User: The target is an ArsR family transcriptional regulator from Lysinibacillus.

Target sequence: MTQSAVKYDVFQAIADPTRRNILQILAASDRPISNISEHFAISRTAVVKHLKILEQAELISAEKKGREKIYTLHSERLQEIEDWLQRMVEED

Starting nanobody, numbered sequentially along the chain: EVQLVESGGGVVQPGGSLRLSCVASRISPYFPATAWYRQTPGNQRDWLATIGFLGRKNYADSVKGRFTVSRDNAKNTVYLQMNSLRPEDTALYYCRDIISSYWGQGTLVTVSS

Predicted complex (target, then binder):
């Protein structure tokens, strides 16, 4: 049980435009880091930092497959975001 | 920065249909959550429909069963299909990117005989 670990708040994790774009890319399919990095002008190292933040918020996970990590989106945590957004639009 | 452009408004008879489009003019893949609103003169904007990041759709009671929201991710476009239109649906229709709170310019729908 990893209760004491500091996790990123989901909303803090998605506040950055690059991290939102990464989530959109992964919503279409699971991707290795090399594919994710091709979408951005920033360095691969900077992309890896973003991926770490998203992992810490439990929005994505990685599984090593051969020589590469494959990243997968977790829709359950995204449902929390959708629920919050829906309440906001109903309140005007 | 995201720019949103609505289109598809026009004049239609009661009982008719229109399909509105909301196009994101920048190619900037991000967390797409889009809502449709409408506004009549002298009133606040009324929320109508939402399509969230995962494709979940929600509707206001006033339009449920008549309006359908959908998304084509390849075109960065969200649609509002409006069926069985009534004179009370006459309004300026807006789309909104919920996360950034950017609004489009609006497209006018007039339902009259």

Advisor: Every structure and outcome here is a prediction, and none rests on a binding measurement.

User: The starting binder is our reference. Its R56, in CDR2, forms a salt bridge with the target's D83. What does R56D do?

Advisor: It is predicted to be damaging. The variant cannot be placed reliably, but an aspartate would plausibly trade attraction to D83 for repulsion. The reference stays.

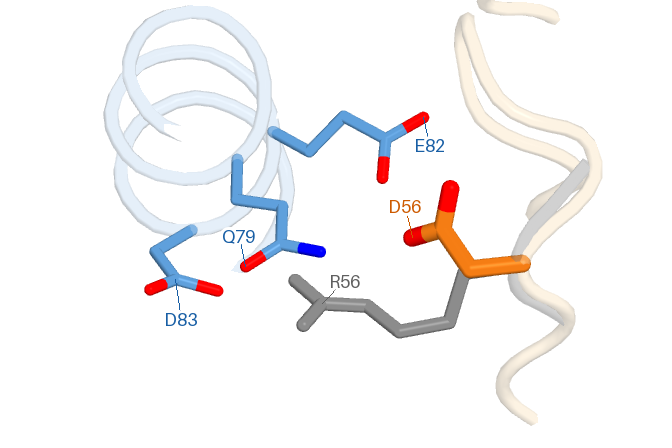
R56D overlaid on the reference pose near the target's Q79, E82 and D83, with the old side chain gray, the new one orange and target residues blue. Only one of the repeated predictions is pictured each time, with dashes for its possible hydrogen bonds; the text goes by what most predictions agree on, which may be fewer bonds.

User: P29, in CDR1, only grazes the target's R20, N21 and Q24. What about P29Y?

Advisor: It is predicted to be tolerated, and is not kept. The tyrosine finds no consistent partner. Neighboring Y30 gains the target's N21 while P32 and F53 lose its Q24, changes that may cancel out.

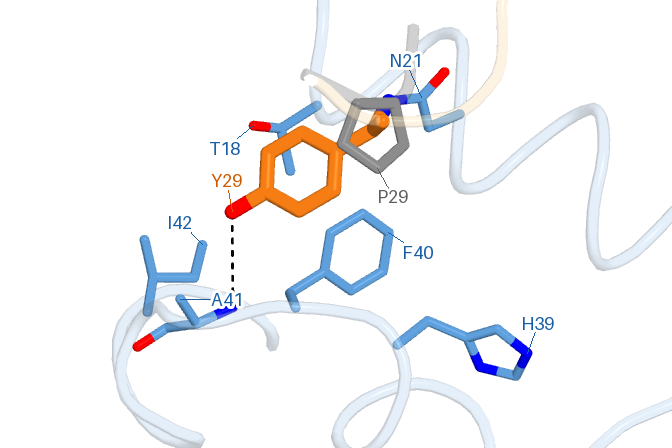
P29Y, with the old binder overlaid on the new pose, near target residues including T18, N21 and F40.

User: Next come S28A, F31L and F53G together. S28 brushes the target's N21, and F31 rests on its L78 and I81. F53, in CDR2, lies against its L23, Q24 and L78, with a backbone hydrogen bond to E82.

Advisor: Predicted affinity falls, so all are dropped. The pose is uncertain. Removing the ring at 53 could leave hydrophobic surface uncovered, though this round cannot separate the substitutions.

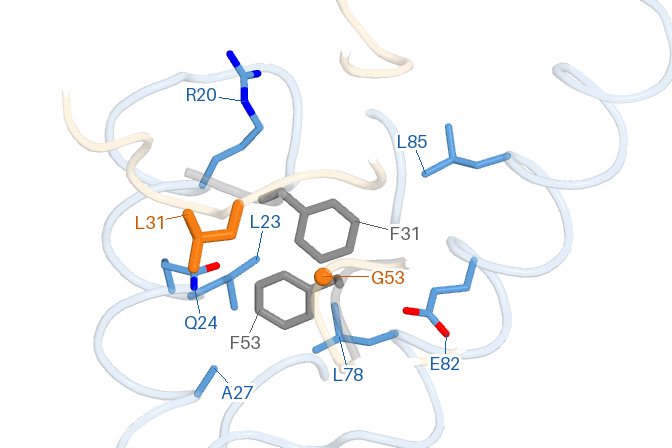
F53G and F31L overlaid on the reference pose, with target residues including L23, Q24 and L78.

User: What about S28T, F53W and L54V? Beside S28 and F53, L54 covers the target's S75, L78, Q79 and E82, and also bonds to E82 through its backbone.

Advisor: The prediction is about level, and the reference stays. W53 reaches the target's I14, R20, L78, I81, E82 and L85. V54 retains only its backbone bond, and T28 has no stable contact. Gains at 53 may offset losses at 54.

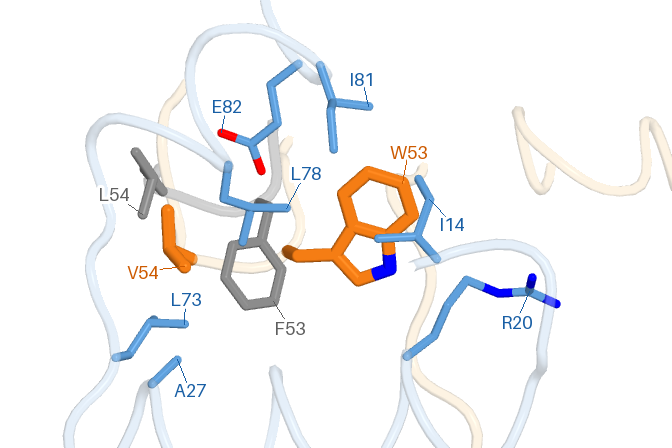
F53W and L54V among target residues including I14, L78, I81 and E82.

User: And F31L alone, replacing the ring that rests on the target's L78 and I81?

Advisor: It is predicted to be tolerated, but is not adopted. L31 meets the target's Q24 instead, while P32 and F53 lose that contact. The ring seems dispensable in this design.

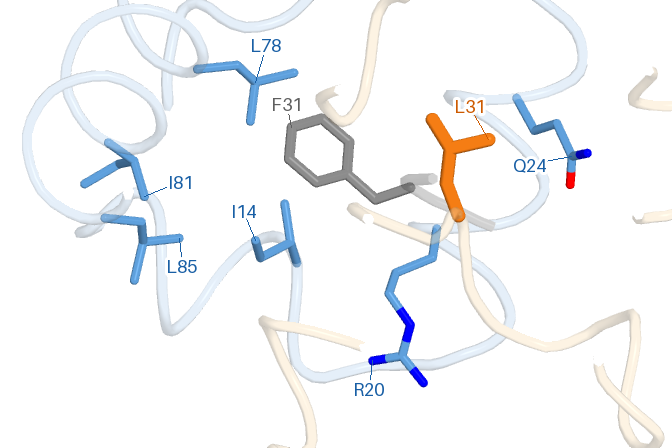
F31L with target residues including Q24, L78 and I81.

User: How do F53Q and R56N fare? They replace the ring on the target's L23 and L78 and the salt bridge to its D83.

Advisor: The pair comes out behind in the prediction and is discarded. No dependable pose emerges. Polar glutamine probably suits the leucines poorly, and asparagine lacks the positive charge; either could be responsible.

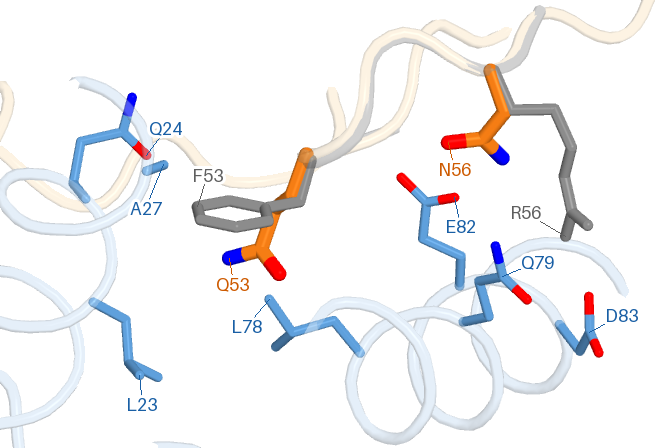
F53Q and R56N overlaid on the reference pose, with target residues including L23, L78 and D83.

User: G55 is at the edge of contact with the target's E82. What happens with G55R?

Advisor: Predicted affinity is about unchanged, so the reference stands. The placement is too uncertain to show whether the arginine finds an acidic partner.

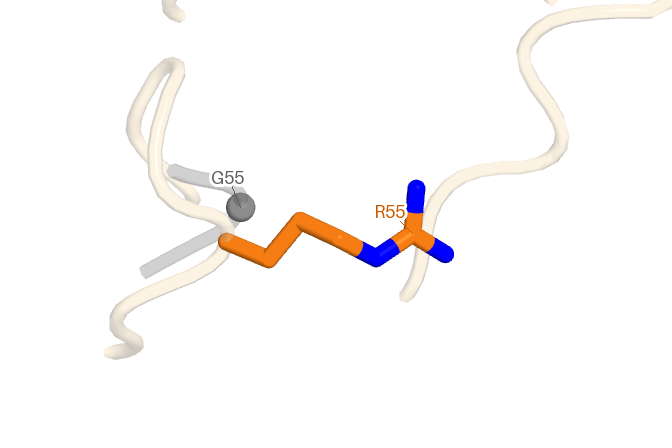
G55R, with no target residue close enough to be drawn.

User: Now G52A with L54M. G52 skims the target's E82, and L54 spans its S75, L78, Q79 and E82.

Advisor: They are predicted to be tolerated, and neither is kept. A52 presses against E82, M54 retains only L78, and the binder's P32 moves from the target's Q24 to I81 and L85. Contacts appear to be redistributed without net gain.

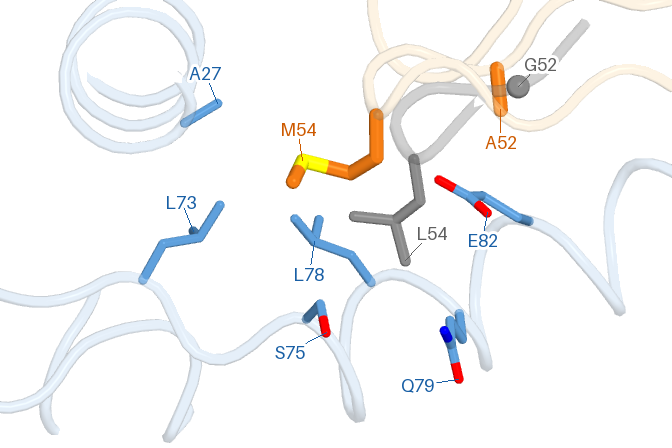
L54M and G52A near target residues including S75, L78 and E82.

User: What of G52P with R56K, at the glycine near the target's E82 and the arginine paired with its D83?

Advisor: Predicted affinity falls, and the reference holds. The pose is unreliable. Proline may distort CDR2, or lysine may fail to reproduce arginine's reach and hydrogen bonding despite its charge.

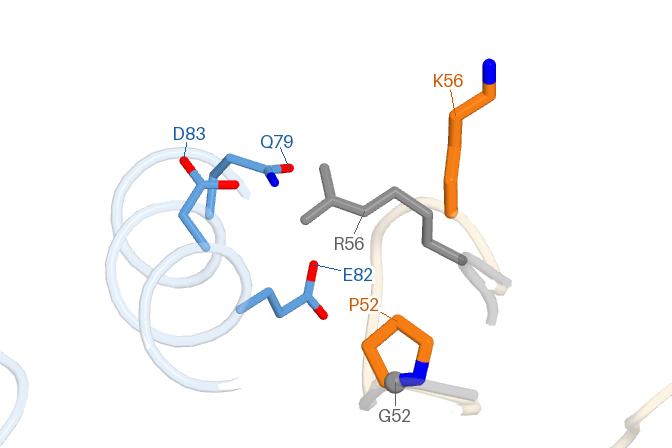
R56K and G52P beside the target's Q79, E82 and D83.

User: Next are F53A and I99V. F53 lies on the target's L23, Q24 and L78, and I99, in CDR3, on its L85.

Advisor: This is predicted to be damaging and is set aside. There is no trustworthy pose, but both substitutions shrink hydrophobic side chains, which could loosen the packing.

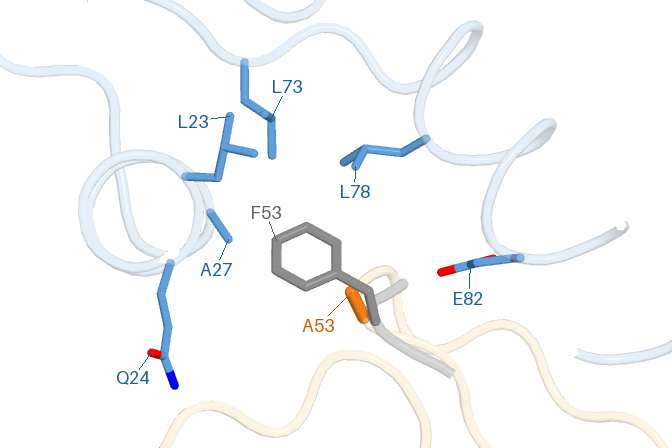
F53A with target residues including L23, Q24 and L78.

User: What if R56F puts a ring in place of the salt bridge to the target's D83?

Advisor: It comes out behind in the prediction, again with an unresolved pose. Since both aspartate and phenylalanine fare worse on their own, arginine's pairing with this acidic patch probably matters. R56 stays.

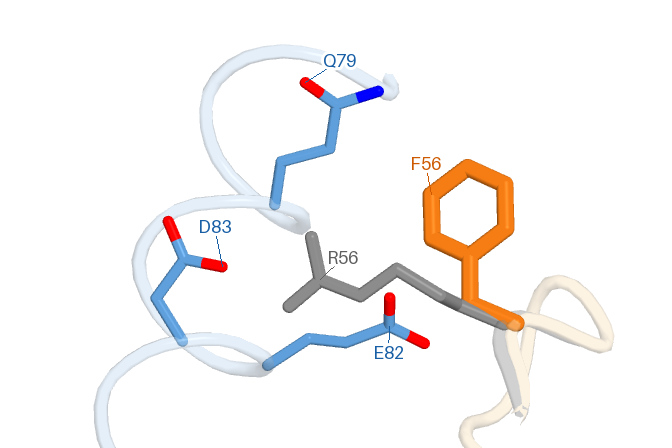
R56F overlaid on the reference pose beside the target's Q79, E82 and D83.

User: And P29I with L54T? P29 lightly touches the target's R20, N21 and Q24, while L54 covers its S75, L78, Q79 and E82.

Advisor: The prediction shows no clear change, and neither is retained. With the pose in doubt, contacts offer no explanation.

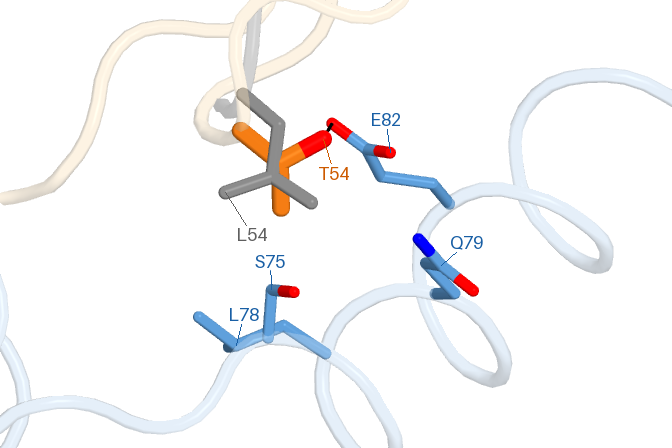
L54T near the target's S75, L78, Q79 and E82.

User: A33, in CDR1, scarcely reaches the target's L85. What does A33F do?

Advisor: Predicted affinity rises, and this becomes the reference. F33 lies against the target's E82, L85 and Q86. The binder's F53 gains I81 and E82 while losing Q24, and its W47 loses Q86. The ring probably fills space along the helix that alanine leaves empty.

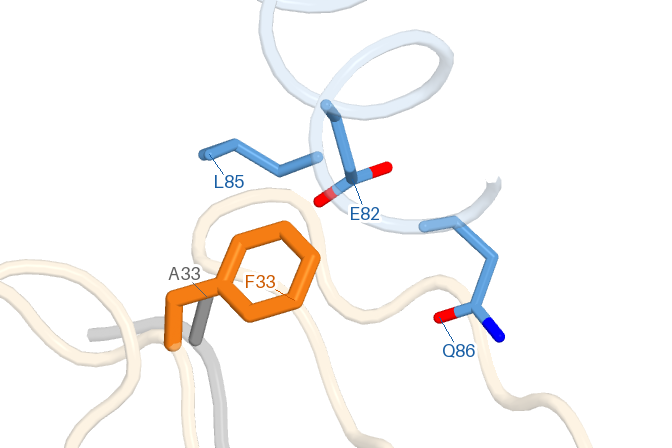
A33F with the target's E82, L85 and Q86.

User: Now P29Y with F53L. In this reference, P29 sits on the target's P17, T18 and N21, and F53 on its L78, I81 and E82.

Advisor: The pair is predicted to be advantageous, and both carry forward. Y29 touches the target's P17 and hydrogen bonds to R20. L53 nestles among L23, Q24, A27 and L78, keeping the backbone bond to E82. The binder's framework N73 gains a hydrogen bond to the target's Q24.

Leucine may fit this hydrophobic patch better while tyrosine adds a polar anchor. P29Y alone made no clear difference earlier, but that was without F33, so the credit cannot be assigned.

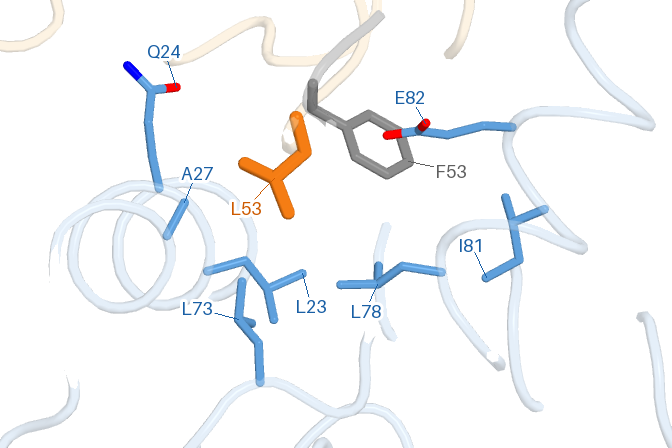
F53L among target residues including L23, Q24, A27 and L78.

User: What about Y30F, G52Y and R96Y? Y30 touches the target's N21 and has a backbone bond to R20, G52 grazes its E82, and R96, in CDR3, forms a salt bridge with its D92.

Advisor: Predicted affinity falls sharply, and the reference is unchanged. No reliable pose remains. Crowding at 52 and the lost charge pair at 96 are plausible causes, but neither is isolated.

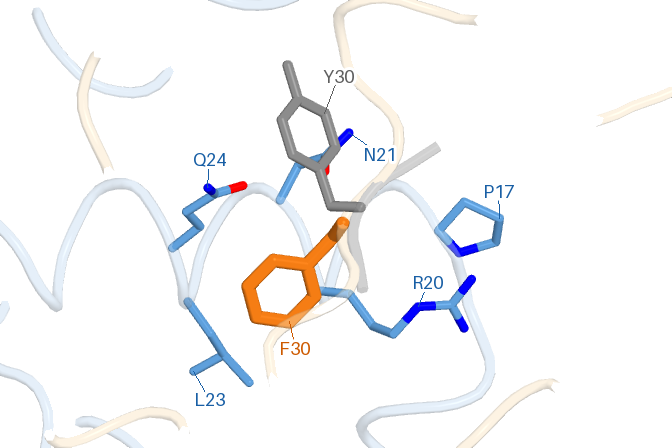
Y30F near target residues including R20, N21 and Q24.

User: P32, in CDR1, now rests against the target's R20. How does P32I fare?

Advisor: It comes out far ahead in the prediction and becomes the reference. I32 contacts the target's I14, R20 and L23. The binder's F31 gains a backbone bond to Q24, its L53 reaches L73, and its D97 forms a salt bridge with R20, though its L54 and I98 lose some packing. The branched side chain likely fills a hydrophobic recess, and removing proline may let the loop settle.

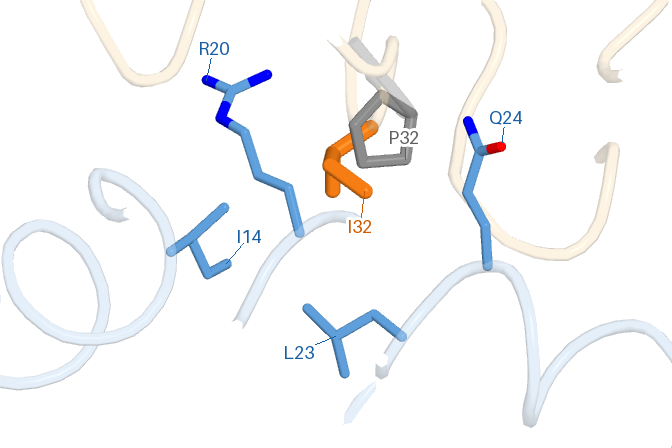
P32I with the target's I14, R20, L23 and Q24.

User: Y30 now lies along the target's R20, N21 and Q24, hydrogen bonding to N21 and, through its backbone, to R20. What about Y30V?

Advisor: It is predicted to be tolerated, and Y30 stays. Valine keeps the packing and backbone bond, but the bond to N21 goes, along with some contacts of the binder's F31 and L53. The backbone may matter more here than the ring.

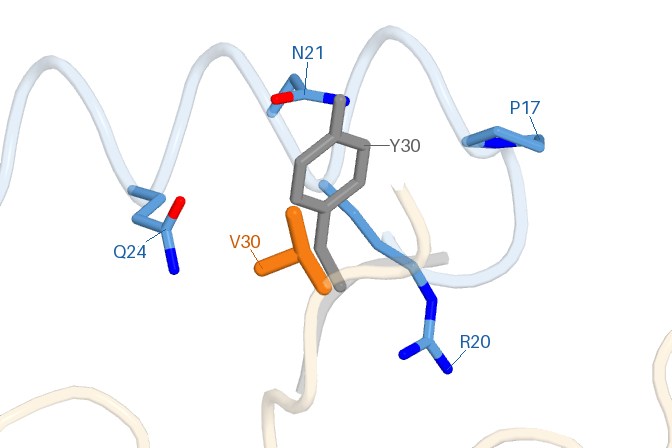
Y30V beside the target's P17, R20, N21 and Q24.

User: Next are S28D, I98L and S100Q. S28 brushes the target's P17. In CDR3, I98 sits on its V89 and S100 just reaches its R20.

Advisor: Predicted affinity rises, and all three join the reference. L98 covers both L85 and V89 of the target, Q100 meets A15, and D28 remains marginal. The binder's F33 trades Q86 for I81, and its L53 loses the backbone bond to E82. Broader CDR3 packing is a plausible reason, though no substitution is tested alone.

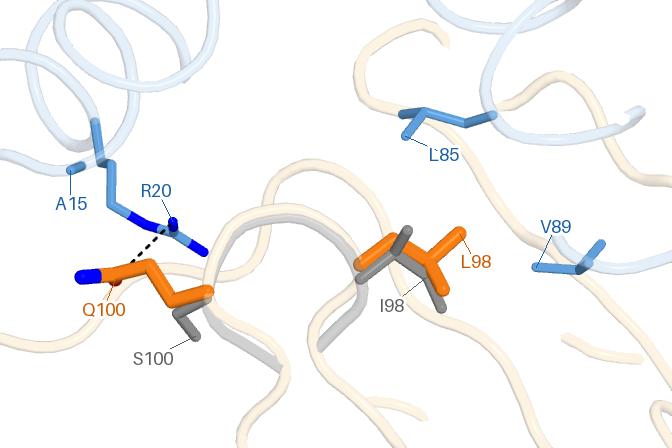
I98L and S100Q with the target's A15, R20, L85 and V89.

User: And Y29K with F31L? Y29 leans on and hydrogen bonds to the target's R20, and F31's backbone bonds to its Q24.

Advisor: The pair is predicted to be very damaging and is dropped. K29 has no lasting contact and L31 only skims Q24. The binder's Y30 loses the target's R20 and its I32 loses I14, despite new framework bonds to Q24. Lysine may be repelled by R20, displacing CDR1. F31L was tolerated earlier, but with different contacts, so it may contribute too.

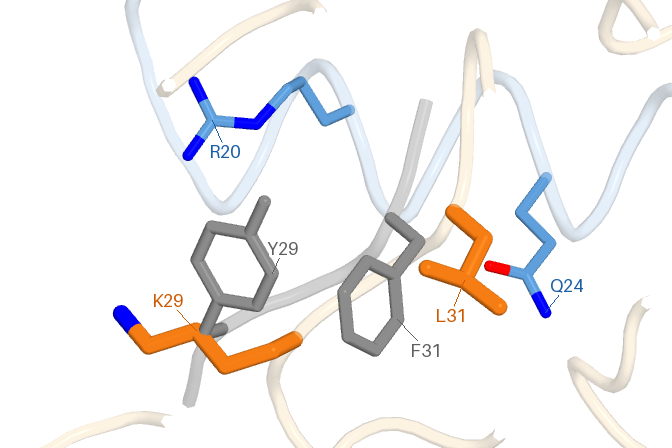
F31L and Y29K near the target's R20 and Q24.

User: Which design is best overall, and what does this target want?

Advisor: The best carries S28D, P29Y, P32I, A33F, F53L, I98L and S100Q. It comes out far ahead of the start in the prediction, with a confidently modelled interface.

Final sequence: EVQLVESGGGVVQPGGSLRLSCVASRIDYYFIFTAWYRQTPGNQRDWLATIGLLGRKNYADSVKGRFTVSRDNAKNTVYLQMNSLRPEDTALYYCRDLIQSYWGQGTLVTVSS

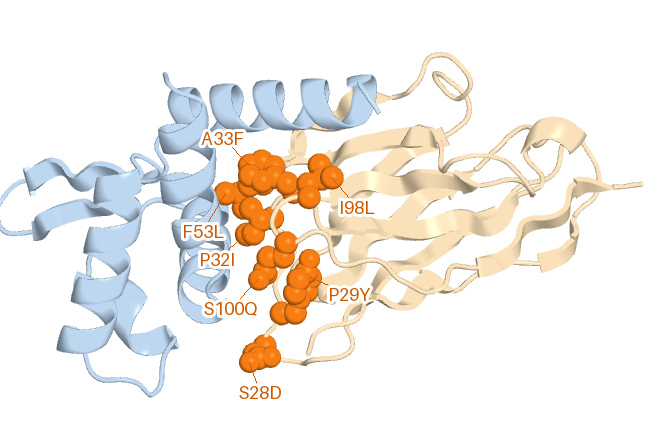
The final complex, with the target pale blue, the binder pale orange and side chains that differ from the start as orange spheres.

The predictions favor filling the target's hydrophobic helical surfaces. The clearest cases are isoleucine at binder position 32, against the target's I14 and L23, and phenylalanine at 33, against its I81 and L85. Position 53 appears to need a sizeable hydrophobic side chain near the target's L23 and L78. The binder's L98 and I99 extend this packing to the target's L85, V89, F11 and I14, while framework W47 covers Q86, V89 and E90.

Around that core, the predictions favor complementary polar groups, above all arginine at binder position 56, facing the target's E82 and D83. The binder's R96 pairs with the target's D92, and its Y29, Y30 backbone and D97 engage R20. Positions 30 and 54 seem more forgiving.

The predictions argue against replacing R56. With less certainty, because these substitutions come in combinations, they also disfavor small or polar residues at 53, proline or tyrosine at 52, losing R96, and a positive charge at 29 beside the target's R20.